Engineer: The target is an HxlR family transcriptional regulator from Micrococcales: MTDRTSSRSDLPIEEAVGGACPSFVTAMDIIGRRWTGIIIEAIGRDCTGFAEISRFVGHIGDTMLAKRLRELETDGLVERTVVDTRPLRVRYTLTIAGLALLPILEDITSWGHAYGATENPTGTSDTHERDTRTTEEN

The starting nanobody, numbered sequentially, is: EVQLVESGGGLVQPGGSLTLSCAASGFTYPIDFMAWYRQAPGKKRELVAGITRKGTSSYMDSVKGRFTISRDNAKNSVYLQMNSLRAEDTAVYYCAAYEYGKGSRLYWGQGTLVTVSS

A model of the two together, with the target as the first chain:
Amino acid sequence: MTDRTSSRSDLPIEEAVGGACPSFVTAMDIIGRRWTGIIIEAIGRDCTGFAEISRFVGHIGDTMLAKRLRELETDGLVERTVVDTRPLRVRYTLTIAGLALLPILEDITSWGHAYGATENPTGTSDTHERDTRTTEEN
Amino acid sequence: EVQLVESGGGLVQPGGSLTLSCAASGFTYPIDFMAWYRQAPGKKRELVAGITRKGTSSYMDSVKGRFTISRDNAKNSVYLQMNSLRAEDTAVYYCAAYEYGKGSRLYWGQGTLVTVSS
């Protein structure tokens, strides 16, 4: 009856240290990284090249974008493939797990718009088009 | 106004095939991705396959090689070709569409039942 294997696999959420679910902690570690949500959105909108993603995200350095993409690949949210063209091109696409995350990120954004404390309208023309705001400041 | 209408569900024997269809109408903004989800009794709804506007598709592991998702952007339609069906594929299948725009939204169809049974 001893814990011969992983007690984590047998334990419900309530066993995780004062109620913290390991799966929830892992998810928050992934989506809480700076730029991660915007990068996922860019790829979901068919920005498949490094330069396309960089342009969509804006204000991200190449070193940081490369790091985030490697992390997303390691986490199973992004797939990196080499396209057999001349010159060779790298293509980034969302896995099924990455696609599943898109609506979740939008719900977080909607929550932030409705209840978030951040009020930083930049006064730009890029104001919010619906009642929901992204985390990106306009 | 917004409607997703599924068709093609039914009873099929193990190893059989079905094609699910879903037509979307009433959307104001371009549909970013379309997807098929399924829900078996007593289980959570799960994403089976998704396809982006430009046609990039992704699948859950258990259906790779058996299911093919495709879309027709002119008709705002998505299809799921299901081959080599197994009993564990029995579920209500839901069409979903993600509309980007003001307050981006995920919309759902009513579902179509697929039963795989001898």

How does it sit?

Analyst: All structures and outcomes here are computed predictions, not measurements. In CDR2, T52 and the K54 backbone hydrogen-bond to target D46, T56 to target R91, and S58 to the target's L94 backbone. Binder F33, L47 and L106 cover a hydrophobic helical patch, target I96, L99, A100, L102 and P103. In CDR3, Y98 meets target E106 and Y100 meets target R45.

Engineer: The first step is Y98L with L106M, where the old residues touch target E106 and P103. Does binding survive intact?

Analyst: Yes, and it is predicted to improve, so this becomes the template. The pose shifts, M106 keeps target P103, and L98 has no steady partner. These contacts don't explain the gain.

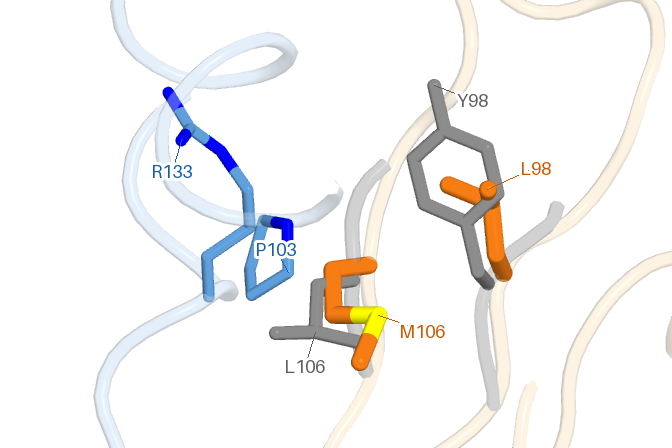
Y98L and L106M near target P103 and R133, with the old binder laid onto the new pose, old side chains gray, new ones orange and target residues blue. In every panel, a dashed line is a polar contact in that particular model; only those that persist from model to model count as bonds in the text.

Engineer: CDR3's Y100 and S104 lie against target R45 and E106. What happens with Y100F and S104R?

Analyst: Predicted binding stays level, and the template stands. F100 reaches target E41, G44, R45, L102 and E106, while R104 only grazes the surface. The tyrosine hydroxyl seems dispensable.

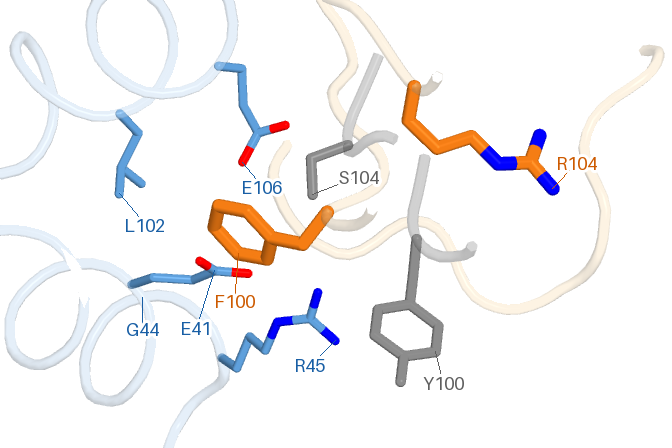
Y100F and S104R with target E41, G44, R45, L102 and E106.

Engineer: CDR1's F33 now rests on target L99 and L102, and CDR2's Y59 brushes target I96. Does the F33W, Y59H variant retain less affinity?

Analyst: No, modelled affinity is about the same, so neither is kept. W33 covers target L102 and P103, and binder S104 gains a hydrogen bond to target E106. A larger ring apparently fits.

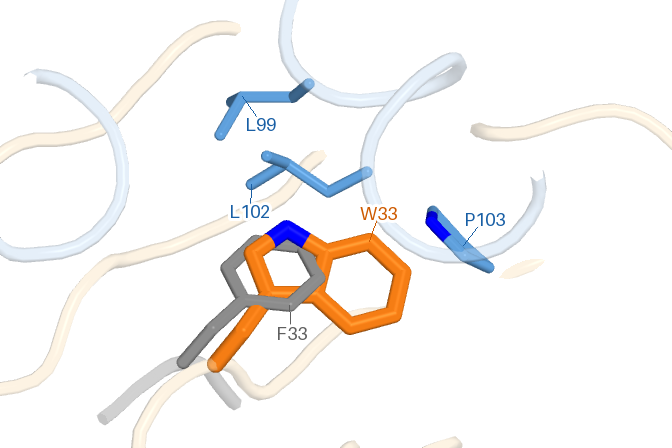
F33W with target L99, L102 and P103.

Engineer: In CDR2, G50 skims target I96 and L99, while T56 bonds to target R91 and touches T93. How would you categorise G50I with T56Y?

Analyst: Strongly affinity-reducing in the prediction, with no reliable pose. Isoleucine may crowd the helix, and tyrosine may forfeit threonine's hydrogen bond.

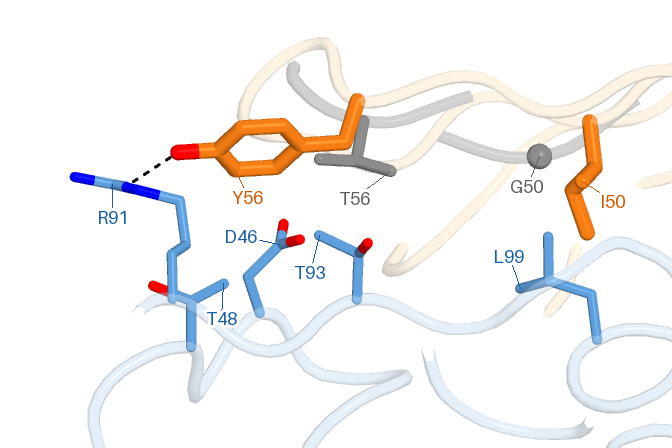
T56Y and G50I with target D46, T48, R91, T93 and L99.

Engineer: Binder S58 bonds to target L94 and touches T95 and I96, while binder M106 sits on target P103. Does binding survive S58Y with M106D?

Analyst: No, predicted binding weakens sharply, and the placement becomes uncertain. Tyrosine may be too bulky, and aspartate would put a charge against nonpolar proline.

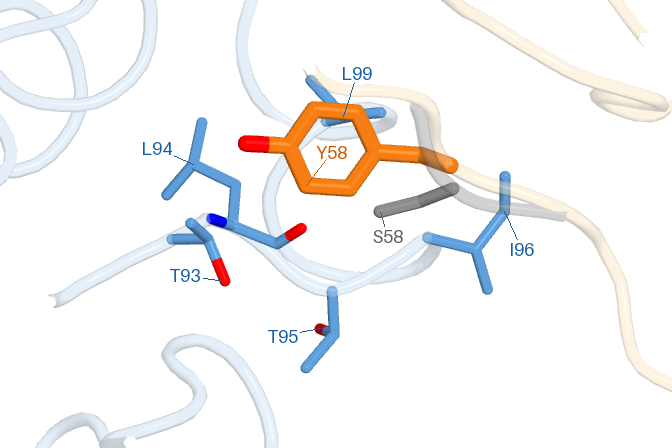
S58Y laid onto the earlier pose, with target T93, L94, T95, I96 and L99.

Engineer: What happens with F33V and K54R, whose old residues contact the target's L99 and L102 pair and its D46, respectively?

Analyst: Binding is expected to deteriorate. R54 preserves the backbone bond, but V33 hardly reaches the leucines, suggesting valine is too short.

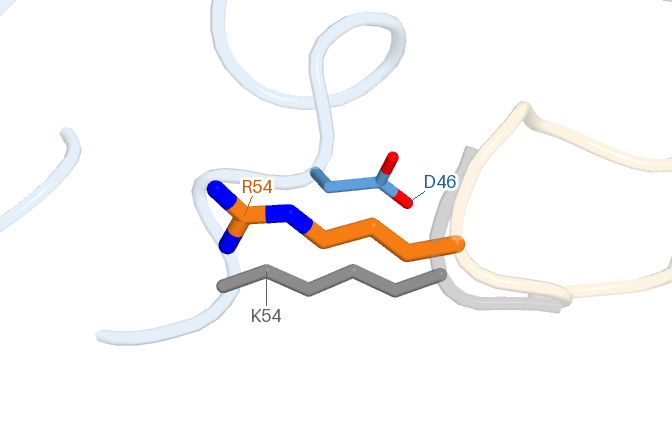
K54R with target D46.

Engineer: Binder G50 lies just within reach of target I96 and L99, and CDR3's G103 has no steady contact. Does G50V with G103K retain less affinity?

Analyst: Yes, far less by prediction, and no dependable pose emerges. Both branched replacements for G50 fare badly, hinting at tight space, though neither comes alone.

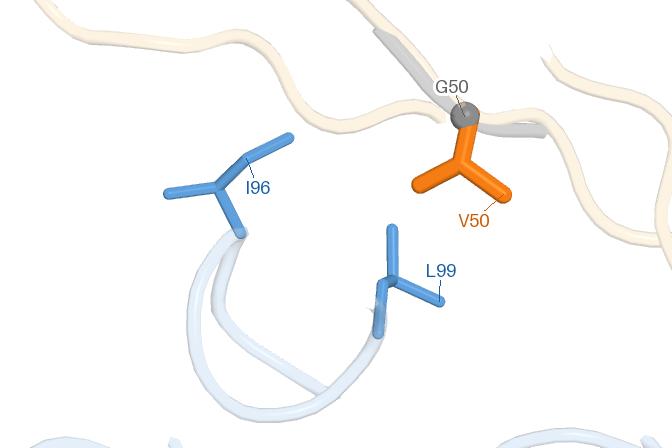
G50V laid onto the earlier pose, with target I96 and L99.

Engineer: Binder F33 covers target L99 and L102, while CDR3's Y107 has no lasting partner. Which category fits F33P with Y107F?

Analyst: Severely affinity-reducing, as modelled, with the pose unresolved. Proline removes the aromatic ring and restricts the backbone, so it is the likelier cause.

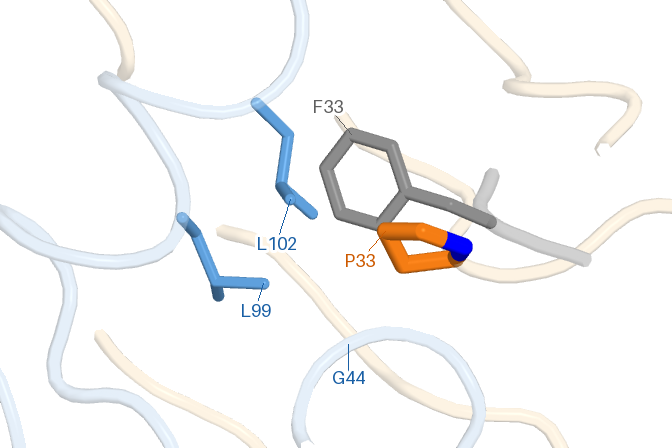
F33P with target G44, L99 and L102.

Engineer: Binder T52 and K54 both hydrogen-bond to target D46. Does binding come through T52D and K54L intact?

Analyst: No, it is predicted to weaken, in a different pose. D52 grazes target I96 and L99, L54 has no steady contact, and both bonds disappear. Adding a negative charge and removing a positive one probably disfavors the target's aspartate.

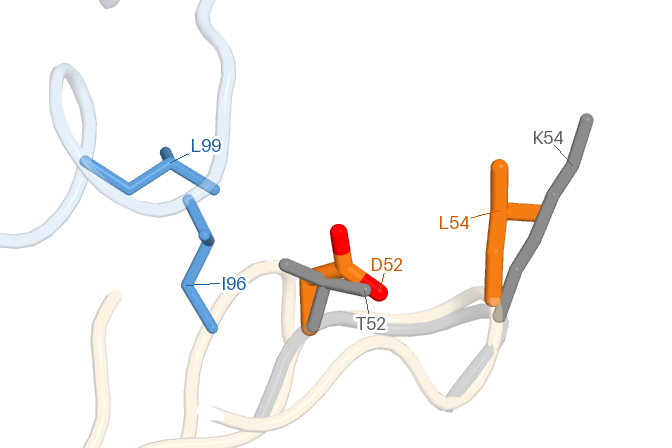
T52D and K54L near target I96 and L99, with the old binder laid onto the new pose.

Engineer: What happens with T52H and S58A, which replace the hydroxyl-bearing residues bonded to target D46 and L94?

Analyst: Computed binding deteriorates greatly, leaving no trustworthy pose. Histidine may fit poorly where threonine bonds, but this step cannot separate the mutations.

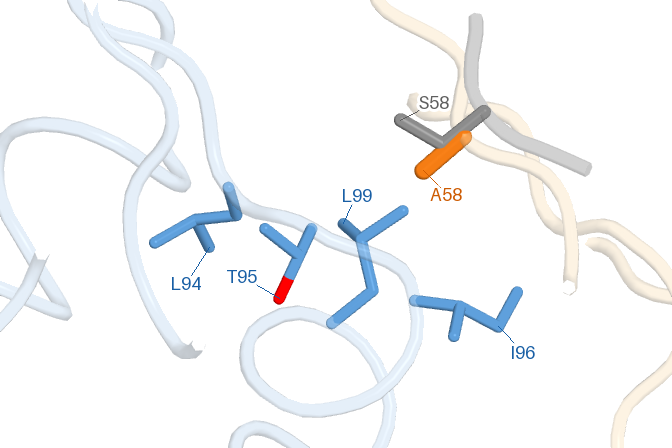
S58A with target L94, T95, I96 and L99.

Engineer: Now F33I accompanies S58A, changing the ring on target L99 and L102 and the serine bonded to target L94. Is less affinity retained?

Analyst: No, it is predicted to hold more, and both join the template. I33 keeps the leucines and adds target G44. A58 loses the bond but stays against target T95 and I96, and binder Y100 gains target E41. Alanine is evidently acceptable here, which casts suspicion on T52H in the previous step.

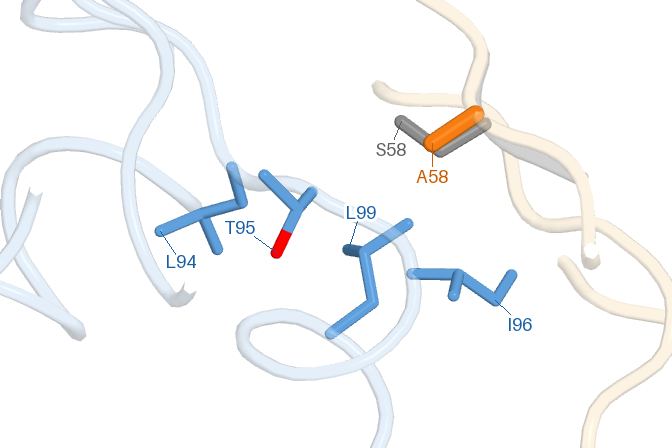
S58A beside target L94, T95, I96 and L99.

Engineer: Binder A58 nestles against target T95 and I96, and binder S104 brushes target E106. How do you class A58V with S104N?

Analyst: Strongly affinity-reducing by prediction. Yet V58 adds target L99, N104 hydrogen-bonds to target E41, and binder D32 forms a salt bridge with target R45. The contacts don't explain the loss, though crowding at 58 would also fit the tyrosine result.

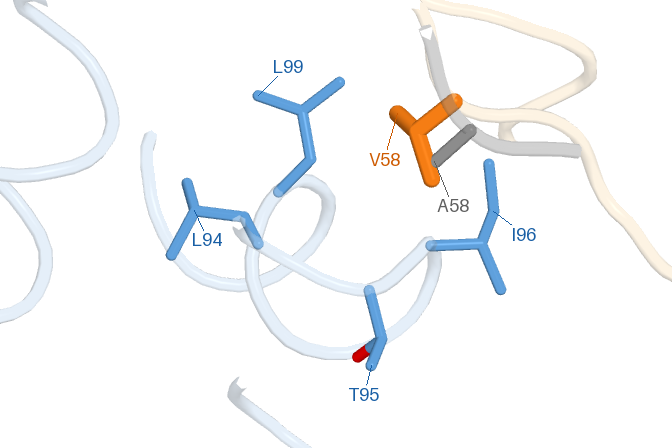
A58V with target L94, T95, I96 and L99.

Engineer: CDR1's Y29 has no steady contact, and binder Y100 leans on target E41 and R45. Does binding survive Y29F with Y100V?

Analyst: Yes, and predicted binding improves greatly, so the template takes both. F29 still lacks a partner, while V100 keeps both contacts and adds target L102. In the shifted pose, binder D32 forms a salt bridge with target R45, and binder L98 meets target P103 and E106. A smaller residue at 100 may let the loops settle closer, though Y29F could contribute.

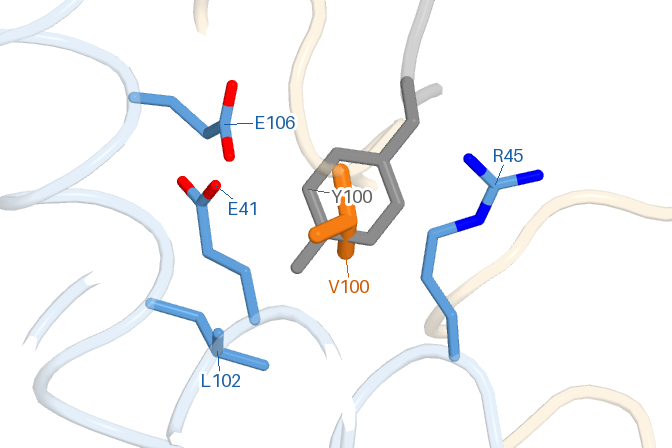
Y100V near target E41, R45, L102 and E106, with the old binder laid onto the new pose.

Engineer: CDR1's D32 pairs with target R45, and binder S104 skims target E106. What happens with D32L and S104G?

Analyst: Modelled binding deteriorates. L32 touches the arginine but cannot pair with its charge, a plausible cost. The G104 backbone bonds to target D107, but binder I33, L47 and R53 lose their respective contacts with target G44, L99 and D46.

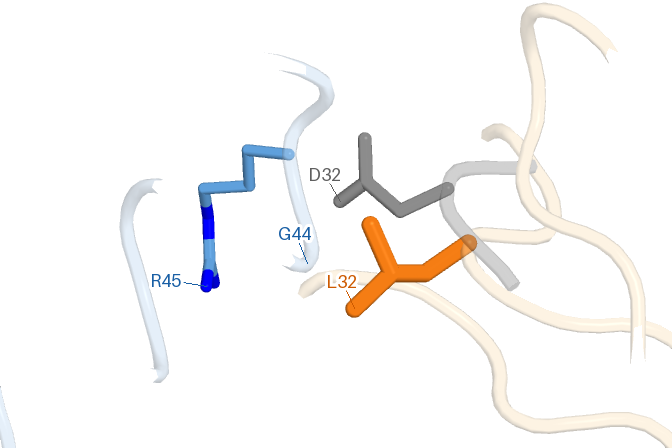
D32L with target G44 and R45.

Engineer: Binder K54 holds target D46, and binder V100 touches target E41, R45 and L102. Does K54G with V100L retain less affinity?

Analyst: No, predicted affinity is about the same, and the template stays. G54 keeps the backbone bond, so lysine seems optional. The L100 and G101 backbones bond to target R45 and E41, perhaps offsetting the loss of binder D32's salt bridge and binder R53's backbone bond.

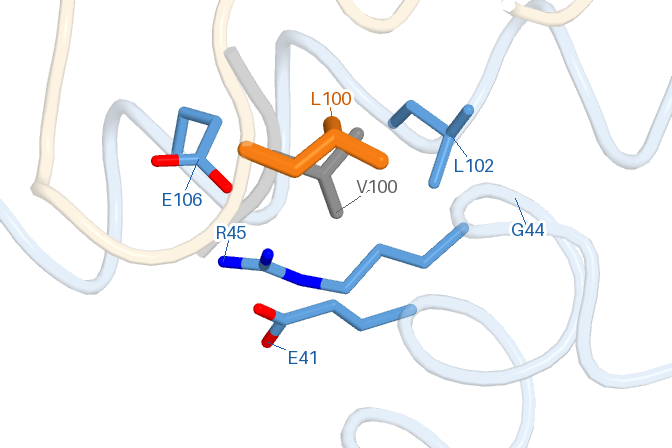
V100L with target E41, G44, R45, L102 and E106.

Engineer: Which design is best overall?

Analyst: The template carrying Y29F, F33I, S58A, Y98L, Y100V and L106M. It has a confidently modelled interface and far better predicted binding than the start: EVQLVESGGGLVQPGGSLTLSCAASGFTFPIDIMAWYRQAPGKKRELVAGITRKGTSAYMDSVKGRFTISRDNAKNSVYLQMNSLRAEDTAVYYCAALEVGKGSRMYWGQGTLVTVSS

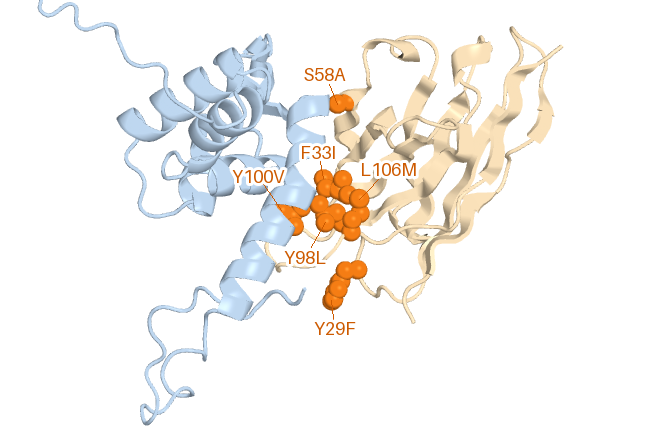
The whole final complex, target pale blue and binder pale orange, with side chains that differ from the start as orange spheres.

Engineer: What does this target want from a binder?

Analyst: The predictions favor nonaromatic, hydrophobic side chains along the target's I96 to P103 stretch, supplied by binder I33, L47, A58, L98, V100 and M106. Position 33 seems to need more reach than valine offers, while 100 accepts valine or leucine.

Polar contacts surround that patch. Binder D32 pairs with target R45, and binder T56 bonds to target R91. Target D46 engages binder T52 and the backbone at 53 and 54, while target E106 holds the CDR3 backbone from 101 to 103.

Since the mutations come in pairs, the cautions are inferences: avoid bulk at binder 50 and 58, proline at 33, aspartate at 106, replacing the small hydroxyl side chain at 52, and removing the acid at 32.